Designing a nanobody against a bacterial OB-fold protein

The target, an OB-fold domain-containing protein from Bacteriovoracales (possibly one domain of it): MNKLFLTTLIFILTSCGSSKTFLGQKQGSVYSSTILKRNPSDGAEVALKARIHKKLKNNYYLVQDQEGMILVRIPEKLFGLDTDYNYQTLFLLKGETDNESKHFYVEIEELEVIKP

The starting nanobody: QVQLVESGGGLVQAGDSLRLSCAASGRTSSIYAVAWFRQAPGKEREFVAAIRWSSGSTYYADSVRGRFTISKDNAKNTVNLRMNSLKSEDTAIYYCAASLDPVGPYSDFEIIADYWGQGTQVTVSS

This is the structural model for those sequences.
């Protein structure tokens, strides 16, 4: 984390299954799409609970939670070879916010299917 | 499915006005918003203006605000871009695009858009 414009931001977060927050910590907190888009940061470790709404070019995805949609990038390797997903599959998506490029998005580093 | 067809491009002189049209056909009730983008040679494609399909709310890039007007003709399912006080810097291929999904900020429209037109050339000579 070497982006100076992320100075001194403190994230206080609650998540299902993880509730750790720290200034500059790599611990992800579960955010809604609306909160992330309203307060875009660079290099923050975050988590989302969302469904894949649509696949875009270059491994970008538009994902949807209960509040809205947000852009993420999911490297293909994070999906297993035999993973079957549909538009109803709920994921826990963990990654790092990117606010340096043309688009605000979350670069996903880990994903898991949330079973009902 | 939605199809978009642009028209109205051409060669004009600086200070002139020009009107571009984007005719939408197919399942147009599914459209959330339509936007115009432009791309000059050697530059990245950039957002120009957008209009929400249902509400008619409009949005503009700073470089064109006050000179360009985006509007929608509900009867014809056509989105128009009226370009006044054209400058040489406005020379570009102009594309219309439609998103079926909510978009914001409008810089994200380019990556999210579901349908694109073929583009129409606008050349502004000094």
């Amino acid at each position: 984390m070497n982006k100076l414009f992320l100075t001194t931001l403190i994230f206080i977060l609650t998540s299902c299954g993880s509730s750790k927050t720290f200034l500059g910590q790599k611990q992800g907190s579960v955010y809604s799409s609306t909160i992330l888009k309203r307060n875009p940061s660079d290099g923050a470790e975050v988590a989302l609970k969302a469904r894949i709404h649509k696949k875009l070019k270059n491994n970008y995805y538009l994902v949807q939670d209960q509040e809205g949609m947000i852009l993420v990038r999911i490297p293909e390797k994070l999906f297993g070879l035999d993973t079957d997903y549909n538009y109803q599959t709920l994921f826990l998506l963990k990654g790092e916010t990117d606010n340096e490029s043309k688009h605000f998005y979350v670069e996903i580093e880990e994903l898991e299917v949330i079973k009902p | 499915q939605v199809q978009l067809v642009e028209s109205g491009g051409g060669l004009v002189q600086a200070g002139d006005s020009l009107r571009l049209s984007c005719a939408a056909s197919g399942r147009t009730s599914s459209i959330y918003a339509v936007a115009w983008f432009r791309q000059a040679p050697g530059k990245e494609r950039e957002f120009v203006a957008a209009i929400r399909w249902s509400s008619g709310s409009t949005y503009y890039a700073d470089s064109v605000r006050g000179r360009f007007t985006i509007s929608k003709d509900n009867a014809k399912n056509t989105v128009n871009l009226r370009m006044n006080s054209l400058k040489s810097e406005d020379t570009a291929i102009y594309y219309c695009a439609a998103s079926l999904d909510p978009v914001g900020p409008y810089s994200d429209f380019e990556i999210i858009a579901d349908y694109w037109g073929q583009g129409t050339q606008v050349t502004v000579s000094s």

The site comprises the target's strand residues H53, K54, L56, Y60, L62 and M69 to L71, its helix residue K37, and its loop from K102 to F104. The nanobody engages it mainly through CDR3. Numbering is sequential along each chain, not an antibody scheme. All structures and outcomes here come from a structural model and remain unverified predictions.

Every replacement is made in the binder and compared with the reference, the best design so far.

The first design, V103E, is far inferior by the score. V103 has no stable contact with the target, and with glutamate the model cannot place the binder reliably, so contacts offer no explanation.

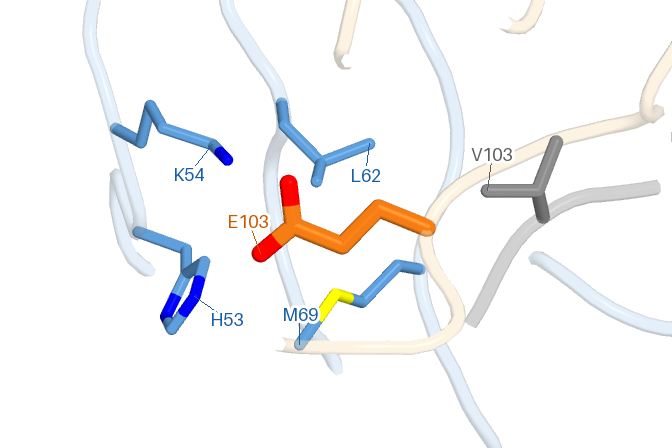
V103E laid onto the earlier pose near target H53, K54, L62 and M69, with the old side chain gray, the new one orange and target residues blue. Only one of the repeated predictions is pictured each time, with dashes for its possible hydrogen bonds; the discussion ignores those that don't recur across predictions.

With D108S, predicted affinity increases. The aspartate hydrogen-bonds to target H103, whereas serine rests against target L71 and hydrogen-bonds to the backbone of F104. A neutral polar group may suit this partly hydrophobic spot better than a charge. Elsewhere, binder E44 gains a salt bridge to target K102, and binder P105 meets K37 and F104. This design becomes the reference.

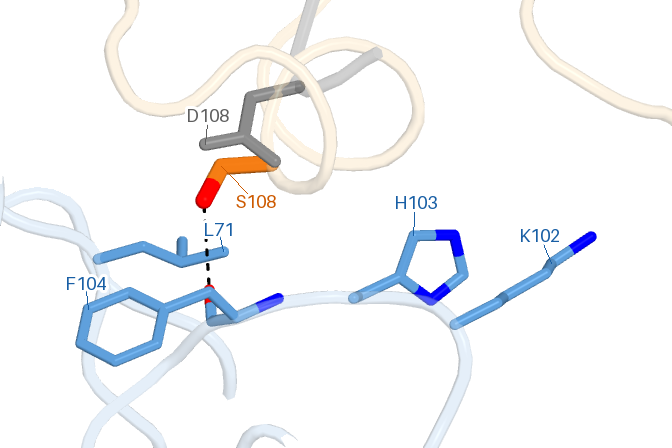
D108S with target L71, K102, H103 and F104.

D101E with D114G is predicted to diminish binding greatly. Both aspartates form salt bridges with target K54, and D101 also hydrogen-bonds to H53 and lies against L62. The variant has no dependable pose. Lengthening one acid and removing the other may disrupt the pairing with K54, but their effects cannot be separated.

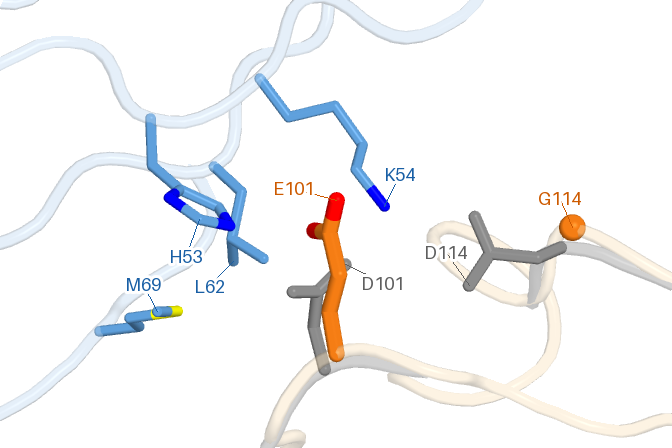
D101E and D114G laid onto the earlier pose near target H53, K54, L62 and M69.

P102D with S108N is expected to enhance affinity. Asparagine keeps serine's contacts with target L71 and the F104 backbone. D102 gives up proline's packing on target M69 and only grazes K37 and L62, while binder D101 takes over the M69 contact. Binder S107 gains a backbone hydrogen bond to H103, although P105 leaves K37 and E110 loses a hydrogen bond to H103. Neither replacement can be credited alone, and both enter the reference.

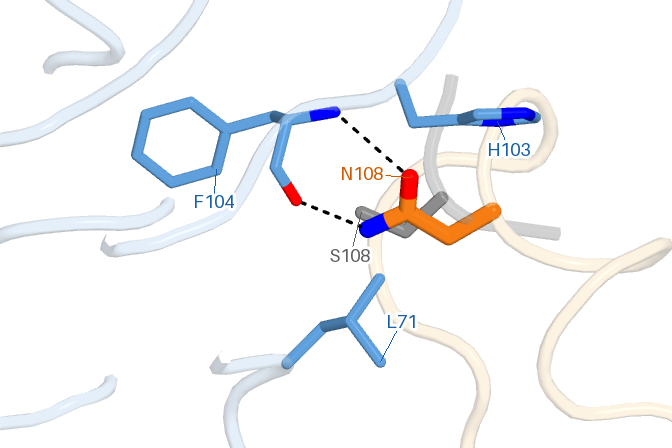
S108N with target L71, H103 and F104.

For E110Q with I111F, the predicted effect is strongly negative. E110 only brushes target K102, and glutamine has no lasting contact. Phenylalanine keeps isoleucine's partners, target Y60, L71 and H103, and adds L56. However, binder S107 loses its bond to H103, and N108 leaves L71. The ring may crowd the loop, and the lost charge may also matter.

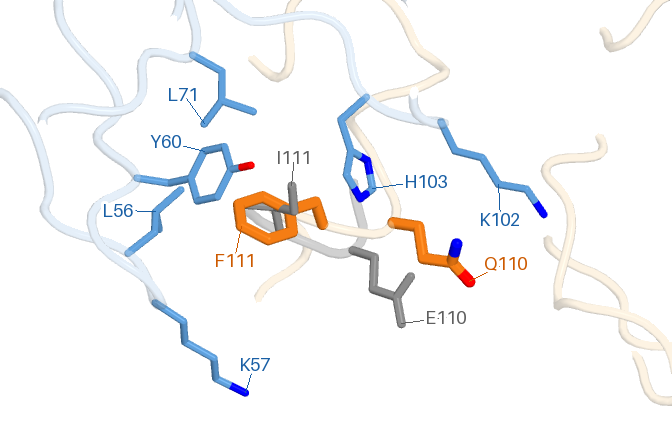
I111F and E110Q with target L56, Y60, L71, K102 and H103.

G104A leaves predicted affinity about unchanged. Glycine and alanine both just skim target K37, so the methyl group appears to add little. Binder E44 loses its salt bridge to K102 without evident cost. The reference keeps glycine.

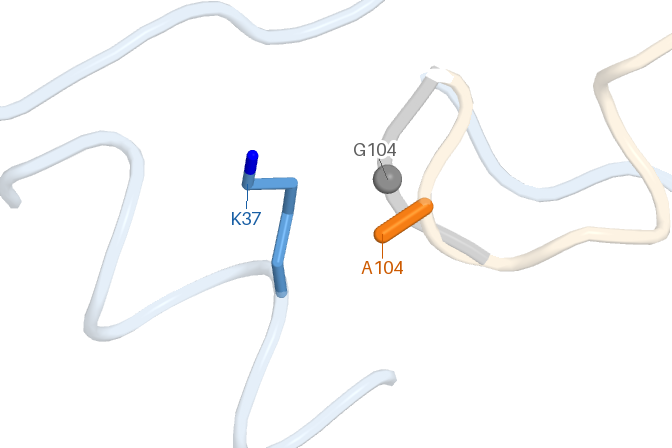
G104A with target K37.

G104D with I112L is expected to reduce affinity sharply. In the reference, G104 grazes target K37 and I112 packs against L62. The variant cannot be placed with confidence, leaving open whether the new charge, the altered branching or both are responsible.

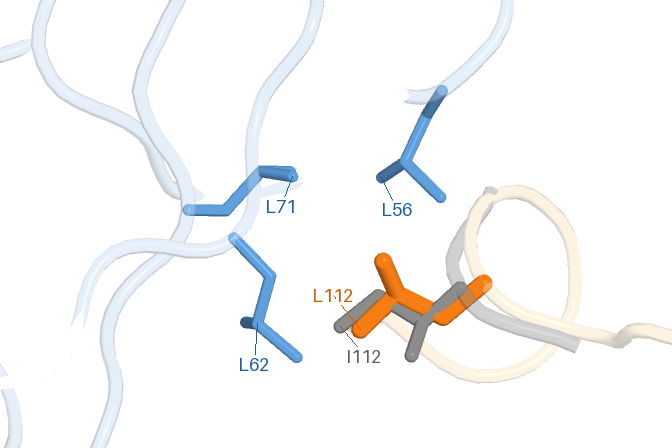
I112L with target L56, L62 and L71.

S107G is about level by the score. The hydrogen bond to target H103 comes from the binder's backbone, so glycine makes it just as serine does. The reference retains serine.

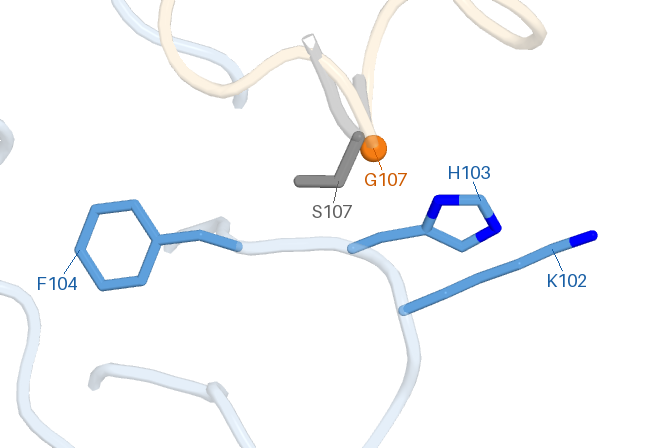
S107G with target K102, H103 and F104.

With S107Y and D114P, predicted affinity decreases. Tyrosine hydrogen-bonds to target N99 and packs against H103 and F104, but the backbone bond to H103 disappears, as does binder N108's contact with L71. Proline at 114 forfeits the salt bridge to target K54. The new aromatic contacts apparently do not repay these combined losses.

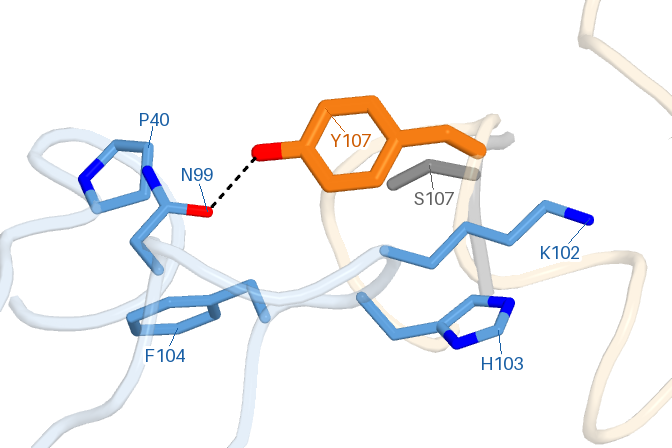
S107Y with target P40, N99, K102, H103 and F104.

The predicted effect of D102P with G104L is roughly neutral. Proline regains target M69 as binder D101 loses it, and leucine, like glycine, hardly reaches K37. The M69 contact seems simply to pass between neighbors. Neither replacement is kept.

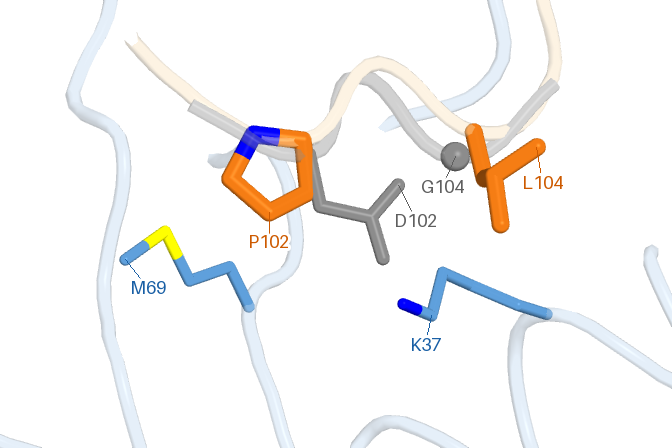
D102P and G104L with target K37 and M69.

D101P with I112N is far inferior by the score, and no reliable pose emerges. Proline cannot reproduce D101's hydrogen bond to target H53 or its salt bridge to K54, and asparagine puts a polar amide where I112 covers target L62. Either change could account for the result.

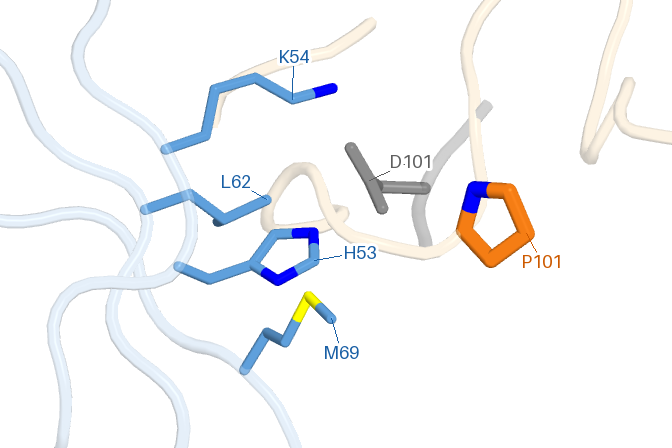
D101P laid onto the earlier pose near target H53, K54, L62 and M69.

V103E, now made on the reference carrying D102 and N108, is predicted to boost binding. Valine has no steady partner, but E103 packs against target L62 and I70, its backbone hydrogen-bonds to K37, and it also hydrogen-bonds to the backbone of L71. The longer side chain seems to provide both a nonpolar stem and a polar tip. Since the same replacement scores far worse in the starting design, its benefit presumably depends on the changes at 102, 108 or both. This is the new reference.

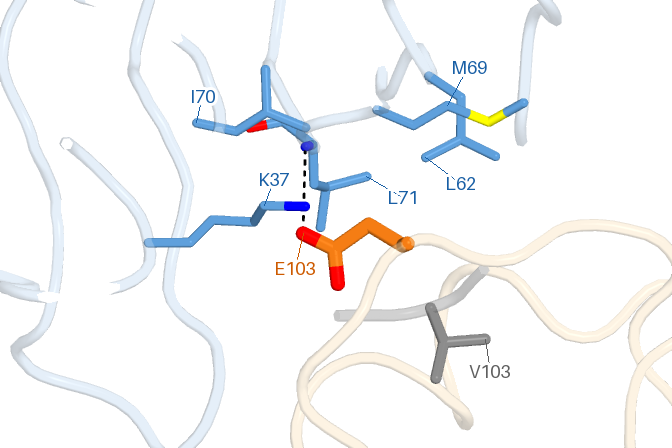
V103E with target K37, L62, M69, I70 and L71.

When G104A is made on this reference, predicted affinity decreases steeply. Glycine has no stable contact and alanine merely grazes target K37. Binder S107 gains a bond to the backbone of target K102, but E103 loses its K37 bond and its packing on I70. Alanine is tolerated beside V103, so glycine's flexibility probably matters specifically for seating E103.

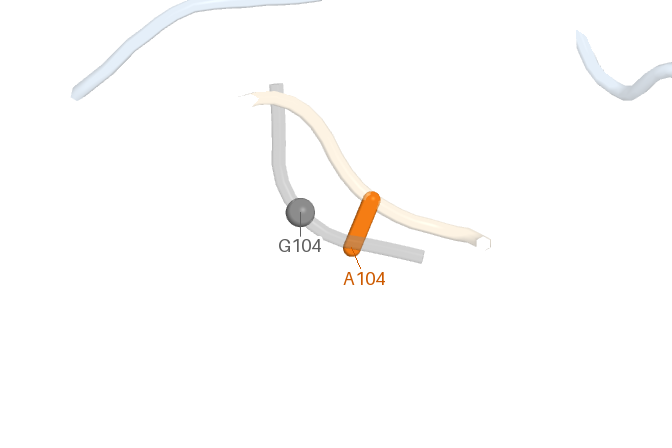
G104A, with no target residue close enough to be drawn.

D102F is expected to reduce affinity greatly. Aspartate scarcely touches target M69, and phenylalanine finds no steady partner. Binder E103 shifts toward M69, abandoning L62, I70 and the L71 backbone. The bulky ring probably acts indirectly, by reshaping the loop.

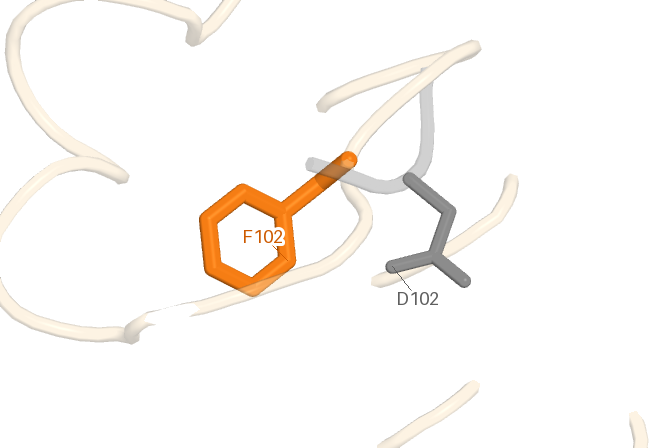
D102F, with no target residue near enough to appear.

I111L is inferior by the score. Leucine keeps target L71 and H103 but loses Y60. Binder N108 gains a hydrogen bond to H103, while framework R45 loses its backbone bond to K102. The two side chains are isomers, so the preference for isoleucine probably reflects shape.

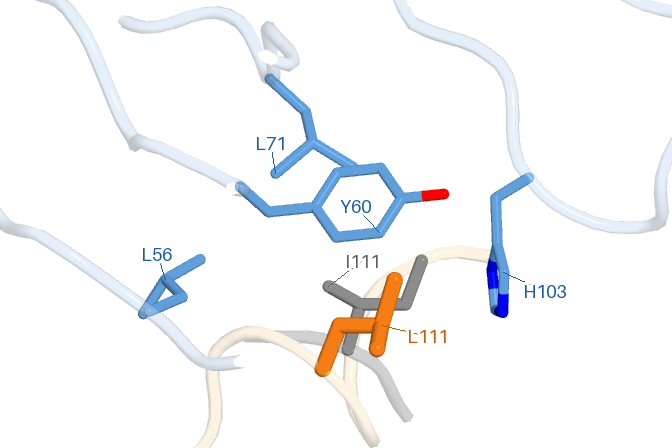
I111L with target L56, Y60, L71 and H103.

The best design overall carries P102D, V103E and D108N. It is far superior to the start by the score, and its interface is predicted with confidence.

Its sequence: QVQLVESGGGLVQAGDSLRLSCAASGRTSSIYAVAWFRQAPGKEREFVAAIRWSSGSTYYADSVRGRFTISKDNAKNTVNLRMNSLKSEDTAIYYCAASLDDEGPYSNFEIIADYWGQGTQVTVSS

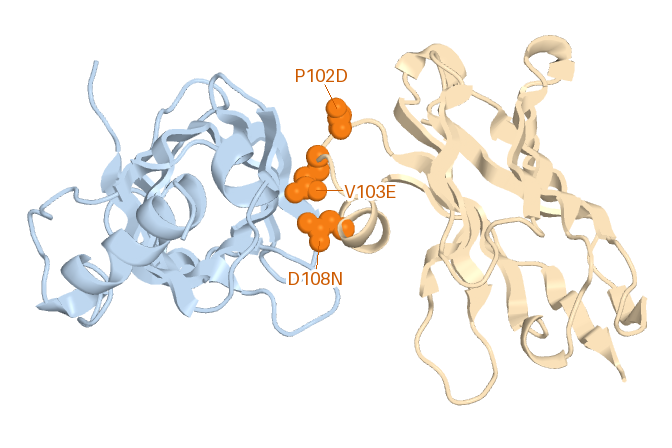
The final complex, with the target pale blue, the binder pale orange and side chains that differ from the start as orange spheres.

The predictions favor a binder that meets this target's lysines with acids and covers its hydrophobic strands with well-fitted side chains. Binder D101 and D114 pair with target K54, while E44 and E110 pair with K102. Isoleucine at 111 fits against Y60, L71 and H103, and I112 covers L62. Position 108 favors a small, neutral polar residue, serine or asparagine, that can bond to the F104 backbone. Position 107 contributes through its backbone, with serine or glycine serving equally.

Glutamate at 103 is favored for reaching target L62, I70 and L71, but only in a suitable loop, here with D102, G104 and N108. The predictions argue against phenylalanine at 102, alanine at 104 beside E103, and leucine at 111. They also discourage altering D101, I112 or D114 and placing aromatic rings at 107 or 111, although those changes are tested only in pairs.